# Minibinder design against a Galbibacter F420-dependent oxidoreductase

The target was the coenzyme F420-dependent NADP oxidoreductase from Galbibacter.

Target sequence: MKPKTITIIGEYENFPQILLEDLIAQDLQLLFISAGQQKDARFIEKFDELETLAELEFISCEKQACWEADVIILYNPSVIQSKILERIREVATQKTILIISTQSTTINFKALLPHSKVIEIQEKEIKEDTLNTYFSLGEKKVSTPLDSH

Starting binder sequence: MTLEERIRRALEYLYELLEEAPLSDSTIRRIARRLERYGEPYTFYTGIIVYLDPDTNEVRIREPQ

Here is the predicted structure of the unmutated complex.
């Protein structure tokens, strides 16, 4: 059975470390929107010293990333232009979208993404069990899934 | 030829139908993983499907009708 795909849109360099560590410790496919080879490579280097079970990939096409996703995370969308929301709307139908904001916003994300299950949280509210509160990501991490294929 | 090389070559003839061409190496690896490790077709958001023919083990492309 293939792992769930989580797509992360936004400035991934500032993504909350608590959430990142929780995601990478699980058997997931994580898709980030590429910020260029240099920045992508520097971000990947952070995982060399962390417990990482997830597959991490960088992709240029937001539509394809969201199309493949089971869950879409929009990190700090107050810095993301509204055109991104328009581009992903058609491929996010019936998908869960977690919006993480660093500050309060008046943007009505449910109106902009009317066919998605939109969940909005503030970054300051994040703790170790945040993702389990909103998603069933399935089984906890497996250290050595060698016989799963 | 590797599976990744076969996938890239199969998709090069369709690059005008794919809005992201040429495809990155990471995308080709992701497609190959879906086909080989999981035994499942890969679908672009445009409806183009990439799969392995179960009888010939060849990479094939299917367009939406």
């Amino acid at each position: 059975m293939k792992p769930k795909t989580i797509t992360i849109i936004g400035e991934y360099e500032n993504f909350p470390q608590i959430l990142l560590e929780d995601l990478i410790a699980q058997d997931l496919q994580l898709l980030f929107i590429s910020a260029g080879q240099q920045k992508d490579a520097r971000f990947i280097e952070k995982f060399d010293e962390l417990e990482t079970l997830a597959e991490l990939e960088f992709i240029s096409c937001e539509k394809q990333a969201c199309w493949e996703a089971d869950v879409i995370i929009l990190y700090n969308p107050s810095v993301i232009q509204s055109k991104i929301l328009e581009r992903i709307r058609e491929v996010a139908t019936q998908k869960t979208i977690l919006i993480i904001s660093t500050q309060s916003t008046t943007i009505n994300f449910k109106a902009l993404l009317p066919h998605s299950k939109v969940i909005e949280i503030q970054e300051k509210e994040i703790k170790e069990d945040t993702l389990n509160t909103y998603f069933s990501l399935g089984e906890k991490k497996v250290s050595t899934p060698l016989d799963s294929h | 030829m590797t599976l990744e090389e076969r996938i890239r070559r199969a998709l090069e003839y369709l690059y005008e139908l794919l809005e992201e061409a040429p495809l990155s190496d990471s995308t080709i690896r992701r497609i190959a993983r879906r086909l080989e490790r999981y035994g499942e077709p890969y679908t672009f958001y445009t409806g183009i499907i990439v799969y392995l023919d179960p009888d010939t083990n060849e990479v094939r492309i299917r367009e939406p009708q």

All structures and mutation effects described here came from computation, and none was measured in an experiment.

## Arg34Ser+Glu40Arg+Tyr42Arg+Tyr45Phe

These four mutations were predicted to be severely damaging relative to the starting design, which served as the initial reference. The candidate could not be placed reliably on the target. In the reference, binder Tyr42 hydrogen-bonded to target Gln64 and Glu68, while binder Tyr45 lay against target Cys61, Lys63, Gln64 and Trp67. Both tyrosines changed along with two residues near target Lys2, so no single cause could be assigned.

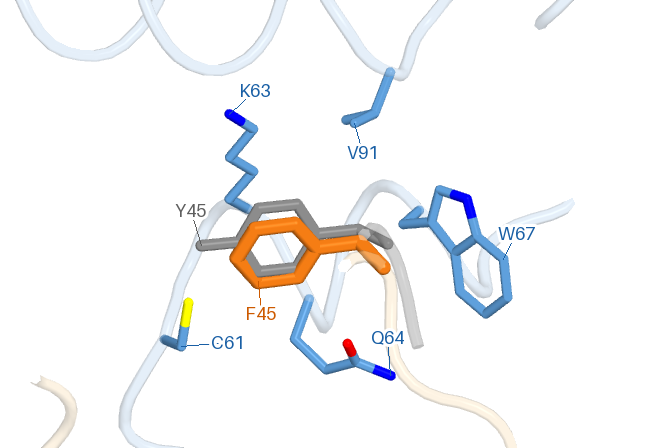
Binder Tyr45Phe is shown with target Cys61, Lys63, Gln64 and Trp67, the old side chain in gray, the new one in orange and target residues in blue. In every panel, a dashed line is a polar contact in that particular model; a bond that most other predictions lack is treated as absent in the text.

## Glu20Gln+Arg30Lys+Tyr38Phe+Tyr45Leu

This candidate came out far behind in the prediction, with no dependable binding mode. Binder Arg30 had formed a salt bridge with target Glu68, and binder Tyr38 had rested on target Lys2 and Pro3. Lysine kept the charge and phenylalanine the ring, but their shorter reach, or the loss of an aromatic face at binder position 45, may have spoiled the fit.

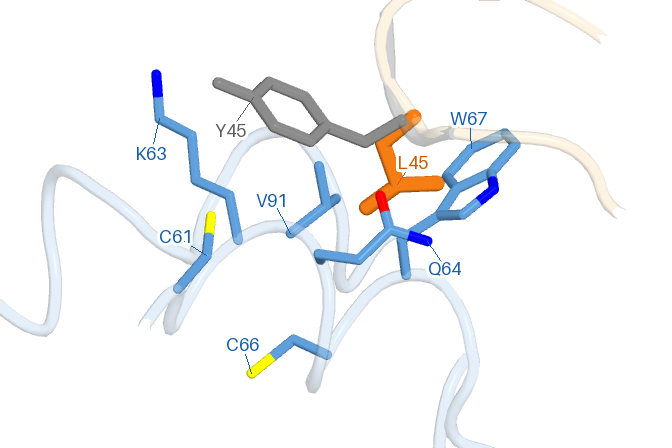
Binder Tyr45Leu is overlaid on the reference pose beside target Cys61, Lys63, Gln64 and Trp67.

## Thr2Ser+Tyr15Glu+Thr43Ser

Predicted binding was improved by this trio, and the candidate became the reference. Binder Ser43 kept the backbone hydrogen bonds to target Gln64 and Trp67, and made a further hydrogen bond to Trp67 where threonine had packed against it. Binder Tyr38 also reached target Met1. Binder positions 2 and 15 made no consistent contact before or after, making serine the most plausible contributor, although it was not tested alone.

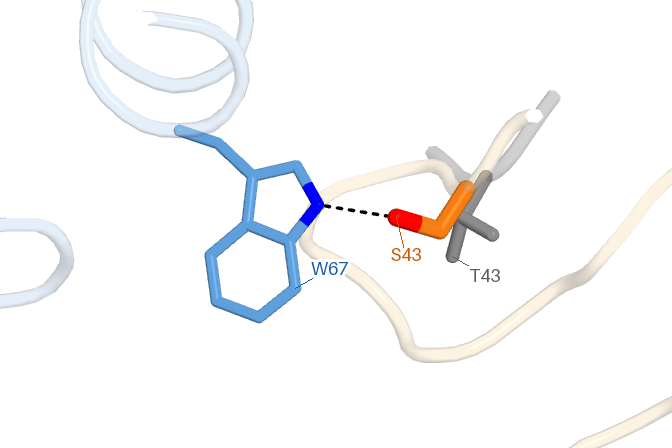
Binder Thr43Ser is shown beside target Trp67.

## Tyr38Asn+Ser43Pro+Phe44Tyr+Tyr45His

The combination was predicted to be strongly deleterious, and its position on the target was uncertain. Binder Tyr38 had covered target Met1, Lys2 and Pro3, while binder residues 43 to 45 gathered around target Gln64, with Tyr45 extending to target Val91. Shrinking both tyrosines and putting proline in the strand may have disturbed both patches at once.

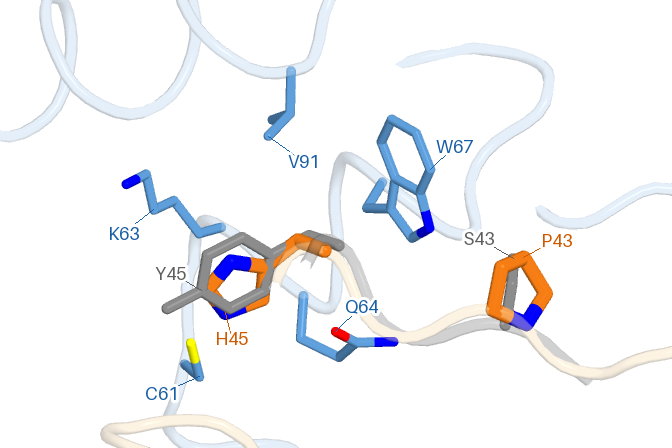
Binder Tyr45His+Ser43Pro is shown with target Cys61, Lys63, Gln64, Trp67 and Val91.

## Arg33Val+Tyr38Asp+Tyr45Lys

These mutations were expected to hurt badly, and no credible complex emerged. Valine could not reproduce the salt bridge from binder Arg33 to target Glu57. Aspartate and lysine put charges where the binder's tyrosines had supplied broad packing surfaces, probably a poor exchange beside target Pro3 and Trp67.

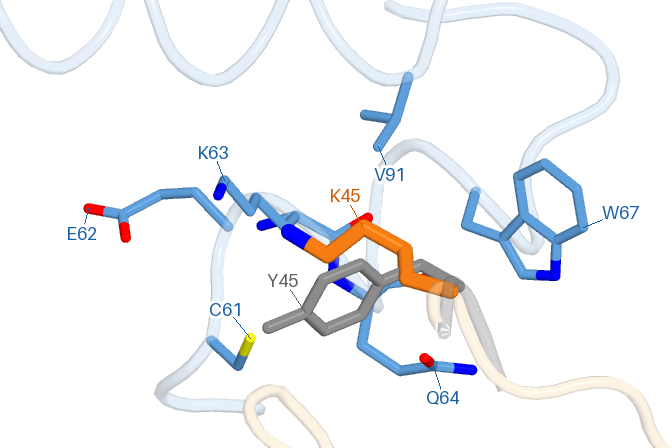
Binder Tyr45Lys is superimposed on the reference pose near target Lys63, Gln64, Trp67 and Val91.

## Arg37Tyr+Tyr38Phe+Phe44Asn

Predicted binding was sharply reduced with this set, leaving no reliable model of the interface. Binder Arg37 had no persistent partner in the reference, whereas binder Tyr38 met the target's N-terminus and binder Phe44 leaned on target Gln64. Losing the hydroxyl at 38 or the ring at 44 may have mattered, as may the new ring at 37. Retaining binder Tyr45 was not enough.

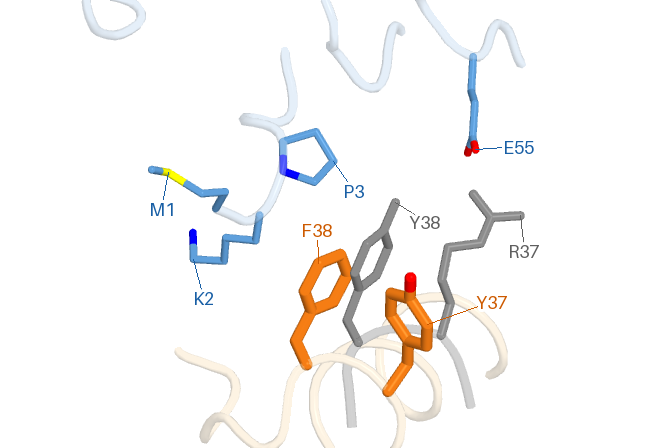
Binder Tyr38Phe+Arg37Tyr is shown with target Met1, Lys2, Pro3 and Glu55.

## Tyr38Asp+Ser43Thr+Tyr45Pro+Ile49Thr

The prediction put this candidate far behind and gave it no trustworthy placement. Two packing tyrosines were gone, and proline may also have distorted the backbone through which binder residue 45 hydrogen-bonded to target Gln64. Threonine at binder position 43 had been compatible with the starting complex, and binder Ile49 had no regular target contact, so the tyrosine replacements were the likelier causes.

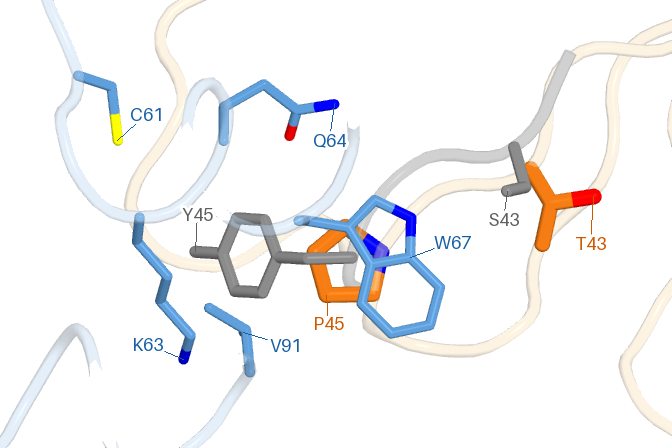
Binder Tyr45Pro+Ser43Thr is shown with target Cys61, Lys63, Gln64, Trp67 and Val91.

## Arg33His+Glu40Asn+Tyr42Phe

Together these mutations were predicted to be deleterious. Binder Phe42 still lay against target Glu68 but lacked tyrosine's hydrogen bonds to that residue and Gln64. Binder His33 packed against and hydrogen-bonded to target Glu55, replacing arginine's salt bridge to Glu57, while binder position 40 still only grazed target Lys2. The lost polar interactions apparently outweighed a new salt bridge between binder Glu20 and target Arg87.

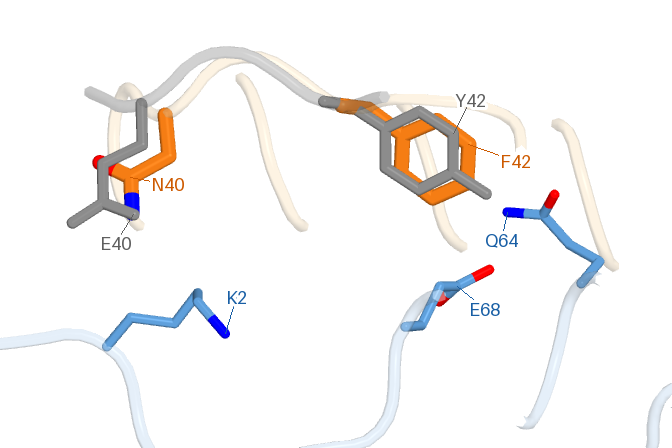
Binder Tyr42Phe+Glu40Asn is shown with target Lys2, Gln64 and Glu68.

## Arg33Phe+Tyr42Leu+Ser43Asn

This trio was predicted to be highly damaging, and its binding mode remained unresolved. Binder Arg33 and Tyr42 had provided polar partners for target Glu57 and Glu68, a role that neither hydrophobic replacement could fill. Asparagine at binder position 43 may additionally have crowded target Trp67.

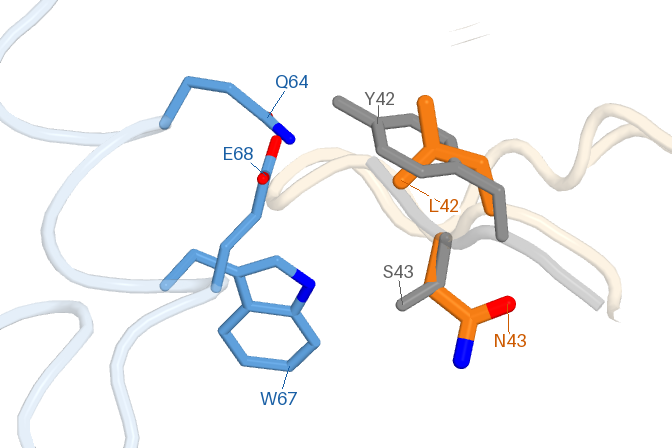
Binder Ser43Asn+Tyr42Leu is shown with target Gln64, Trp67 and Glu68.

## Ser26Thr+Arg37Met+Glu40Lys+Ser43Pro

With these changes, predicted binding was greatly reduced. Binder Pro43 retained backbone hydrogen bonds to target Gln64 and Trp67 but lost serine's additional bond to Trp67. Binder Thr26 merely brushed target Glu57 and Phe58, where serine had hydrogen-bonded to Glu57. Binder Met37 and Lys40 found no lasting partners. The missing hydrogen bonds may explain part of the decline, which came despite a new salt bridge from binder Arg33 to target Glu55.

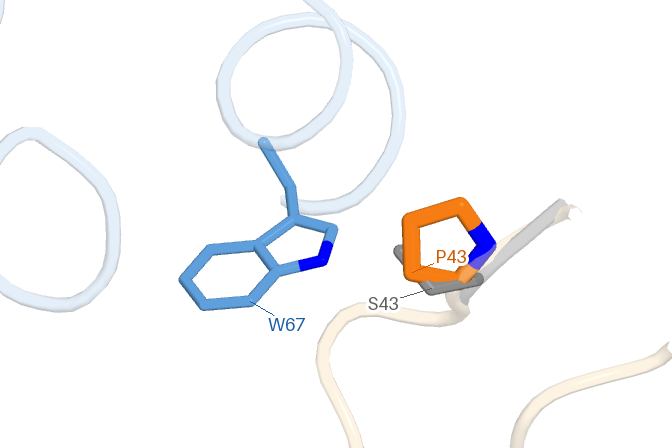
Binder Ser43Pro is shown beside target Trp67.

## Arg34Glu+Tyr38Ile+Glu40Trp+Phe44Tyr

This set was expected to hurt substantially, and the binder could not be positioned with confidence. Binder Arg34 had sat against the similarly charged target Lys2, so glutamate could in principle have relieved repulsion. Any such benefit was hidden, perhaps because replacing binder Tyr38 and adding a bulky tryptophan nearby disrupted packing at the target's N-terminus.

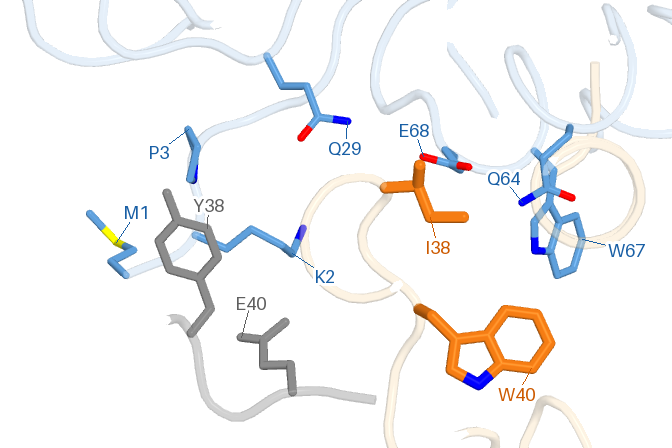
Binder Tyr38Ile+Glu40Trp is overlaid on the reference pose with target residues including Met1, Lys2, Pro3 and Trp67.

## Glu19Leu+Arg30Lys+Arg37Leu

The candidate came out behind in the prediction. Binder Lys30 preserved the salt bridges to target Glu57 and Glu68 but lost arginine's packing against target Leu31. Binder Leu19 gained contact with target Cys61 and Gln64, binder Arg33 paired with target Glu55, and binder position 37 stayed unengaged. Given those gains, the contacts explained the result only partly, though they suggested that Arg30 offered more than charge.

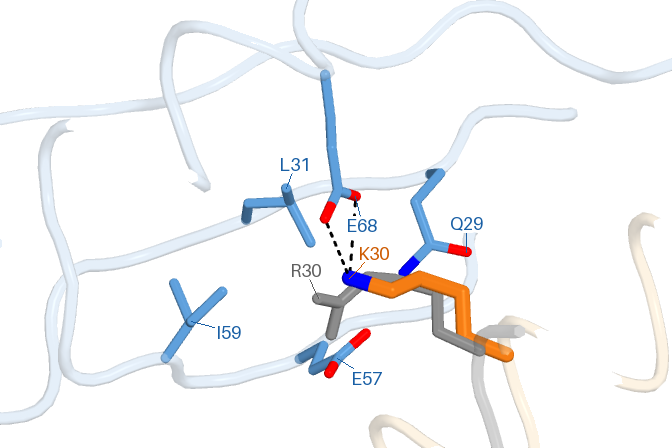
Binder Arg30Lys is shown with target Gln29, Leu31, Glu57, Ile59 and Glu68.

## Ser43Gln+Phe44Lys+Tyr45Ala

These adjacent mutations were predicted to be severely deleterious and yielded no convincing complex. They rewrote the binder segment that had held target Gln64 and Trp67. Although backbone hydrogen bonds need no particular side chain, removing two aromatic rings and enlarging the serine probably undermined the fit that supported them.

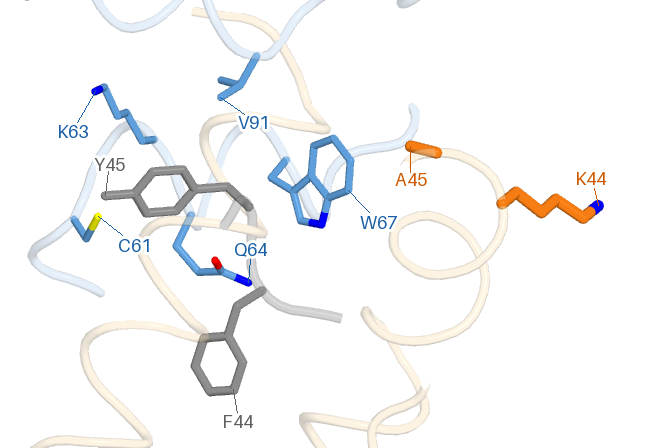
Binder Tyr45Ala+Phe44Lys is superimposed on the reference pose beside target Cys61, Lys63, Gln64, Trp67 and Val91.

## Glu19Phe+Arg33Lys+Glu40Pro+Tyr42Phe

This combination fell far behind in the prediction, and the binder adopted a different pose. Binder Phe19 settled on target Lys63, Gln64 and Trp67, the surface used by binder Tyr45 in the reference. Binder Lys33 paired with target Glu55 instead of Glu57, and binder Pro40 and Phe42 had no sustained contact. The new ring at 19 may have favored a competing arrangement while the loss of Tyr42's hydrogen bonds loosened the original one.

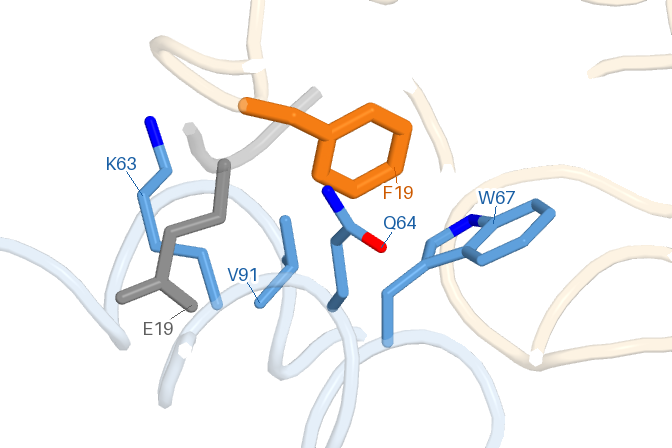
Binder Glu19Phe is shown with target Lys63, Gln64, Trp67 and Val91, with the old binder overlaid on the new pose.

## Glu16Pro+Glu20Asp+Ser26Ala+Thr27Ser

These four mutations were predicted to be advantageous and were carried forward in a new reference. Binder Ala26 gave up serine's hydrogen bond to target Glu57 and packed against it instead, while binder Ser27 formed backbone and side-chain hydrogen bonds to that glutamate, which threonine had not engaged. Binder Asp20 lightly touched target Cys61, binder Arg33 gained packing against target Glu55, and binder Pro16 remained unengaged. A closer fit around Glu57 was a plausible explanation, though no mutation was isolated.

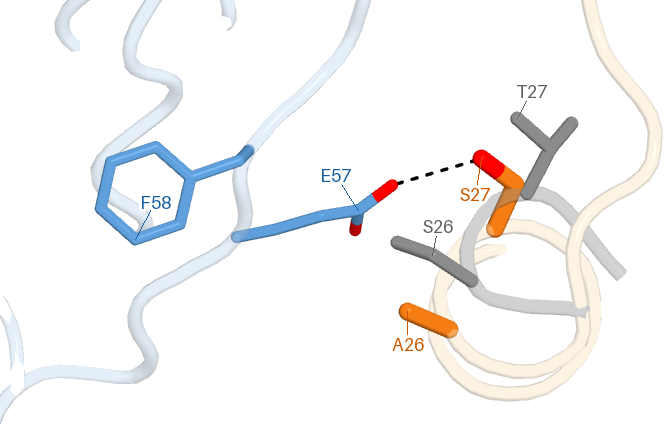
Binder Ser26Ala+Thr27Ser is shown with target Glu57 and Phe58.

## Ala21Thr+Ser24Thr+Ile28Leu

Predicted binding was essentially unchanged by this trio, so the reference was kept. Binder Thr21 pressed against target Gln64, which alanine had only skimmed, but binder Ser27 lost a hydrogen bond to target Glu57. The gain and loss may have cancelled. Binder position 24 stayed in marginal contact with target Glu57, and position 28 had no steady partner.

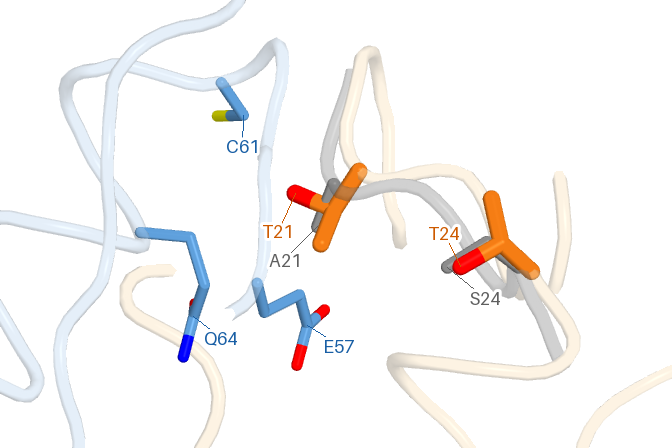
Binder Ala21Thr+Ser24Thr is shown with target Glu57, Cys61 and Gln64.

## Ser24Thr+Ile28Leu+Ile48Val

This set was predicted to be beneficial and became the reference. The mutated residues' own contacts did not explain why: binder Thr24 still grazed target Glu57, and binder Leu28 and Val48 made no consistent contact. Elsewhere, binder Asp20 and Ala21 closed onto target Cys61 and Gln64, respectively, suggesting an indirect adjustment of the loop. The advantage over the preceding candidate could have come from Ile48Val, from keeping Ala21, or from both.

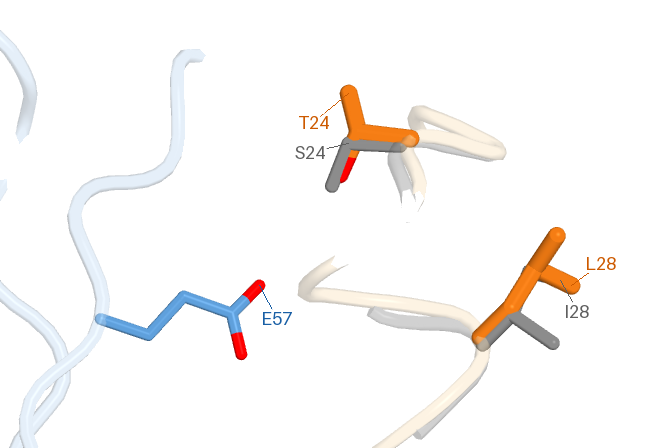
Binder Ser24Thr+Ile28Leu is shown with target Glu57.

## Arg8Glu+Asp20Ser+Ser43Thr

These mutations were expected to hurt and were not retained. Binder Thr43 kept its backbone bonds but exchanged serine's extra hydrogen bond to target Trp67 for packing, consistent with a preference for serine. However, binder Ser20 also had less contact with target Cys61, and binder Pro22 lost its packing against target Ile59, so the loop may have shared responsibility. Binder position 8 did not engage the target in either form.

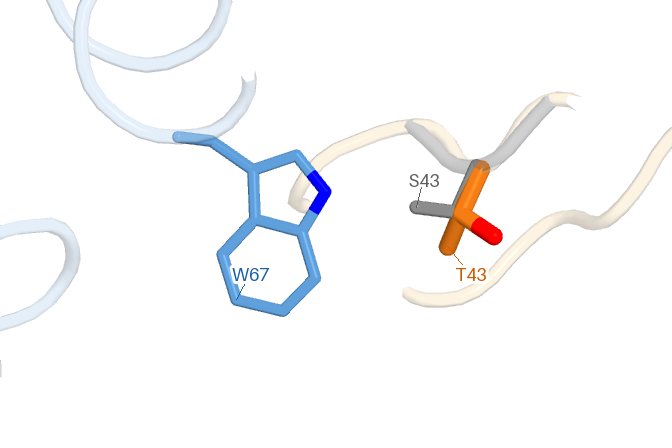
Binder Ser43Thr is shown beside target Trp67.

## The final design and what the predictions favored

The best design was the candidate that added Ser24Thr+Ile28Leu+Ile48Val to Thr2Ser+Tyr15Glu+Thr43Ser and Glu16Pro+Glu20Asp+Ser26Ala+Thr27Ser. It came out far ahead of the starting design in the prediction, with a confidently modelled interface.

Final binder sequence: MSLEERIRRALEYLEPLLEDAPLTDASLRRIARRLERYGEPYSFYTGVIVYLDPDTNEVRIREPQ

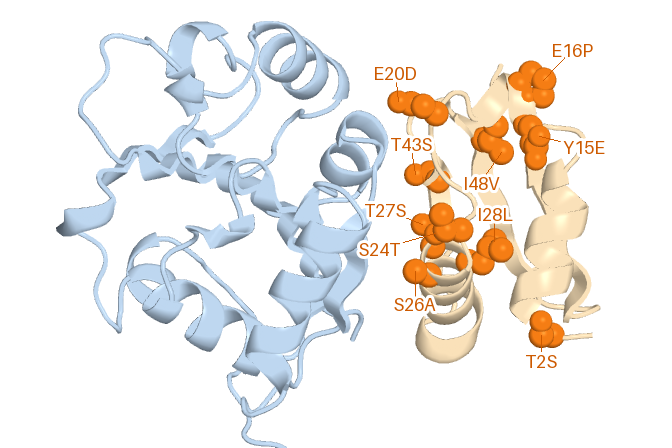
The whole final complex is shown with the target in pale blue, the binder in pale orange and side chains that differ from the start as orange spheres.

The predictions favored three binder tyrosines: Tyr38 against target Met1, Lys2 and Pro3; Tyr42 hydrogen-bonded to target Gln64 and Glu68; and Tyr45 across target Cys61, Lys63, Gln64, Trp67 and Val91. At binder position 43 they preferred a small serine, which supplemented the strand's backbone bonds with a hydrogen bond to target Trp67.

The target's acidic residues were best matched by long, positive side chains, with binder Arg30 bridging target Glu57 and Glu68 while packing against Gln29 and Leu31, and binder Arg33 pairing with target Glu55. Small binder residues, Ala26 and the hydrogen-bonding Ser27, fitted around target Glu57. Binder Asp20, Ala21 and Pro22 added loop packing against target Cys61, Gln64 and Ile59.

Because mutations always came in groups, these preferences remained inferences. The predictions argued most strongly against replacing binder Tyr38 or Tyr45, since every candidate that did so lacked a reliable pose. They also disfavored candidates that replaced binder Tyr42, Arg30 or Arg33, put proline or a larger residue in place of Ser43, or added a large hydrophobic side chain at position 19.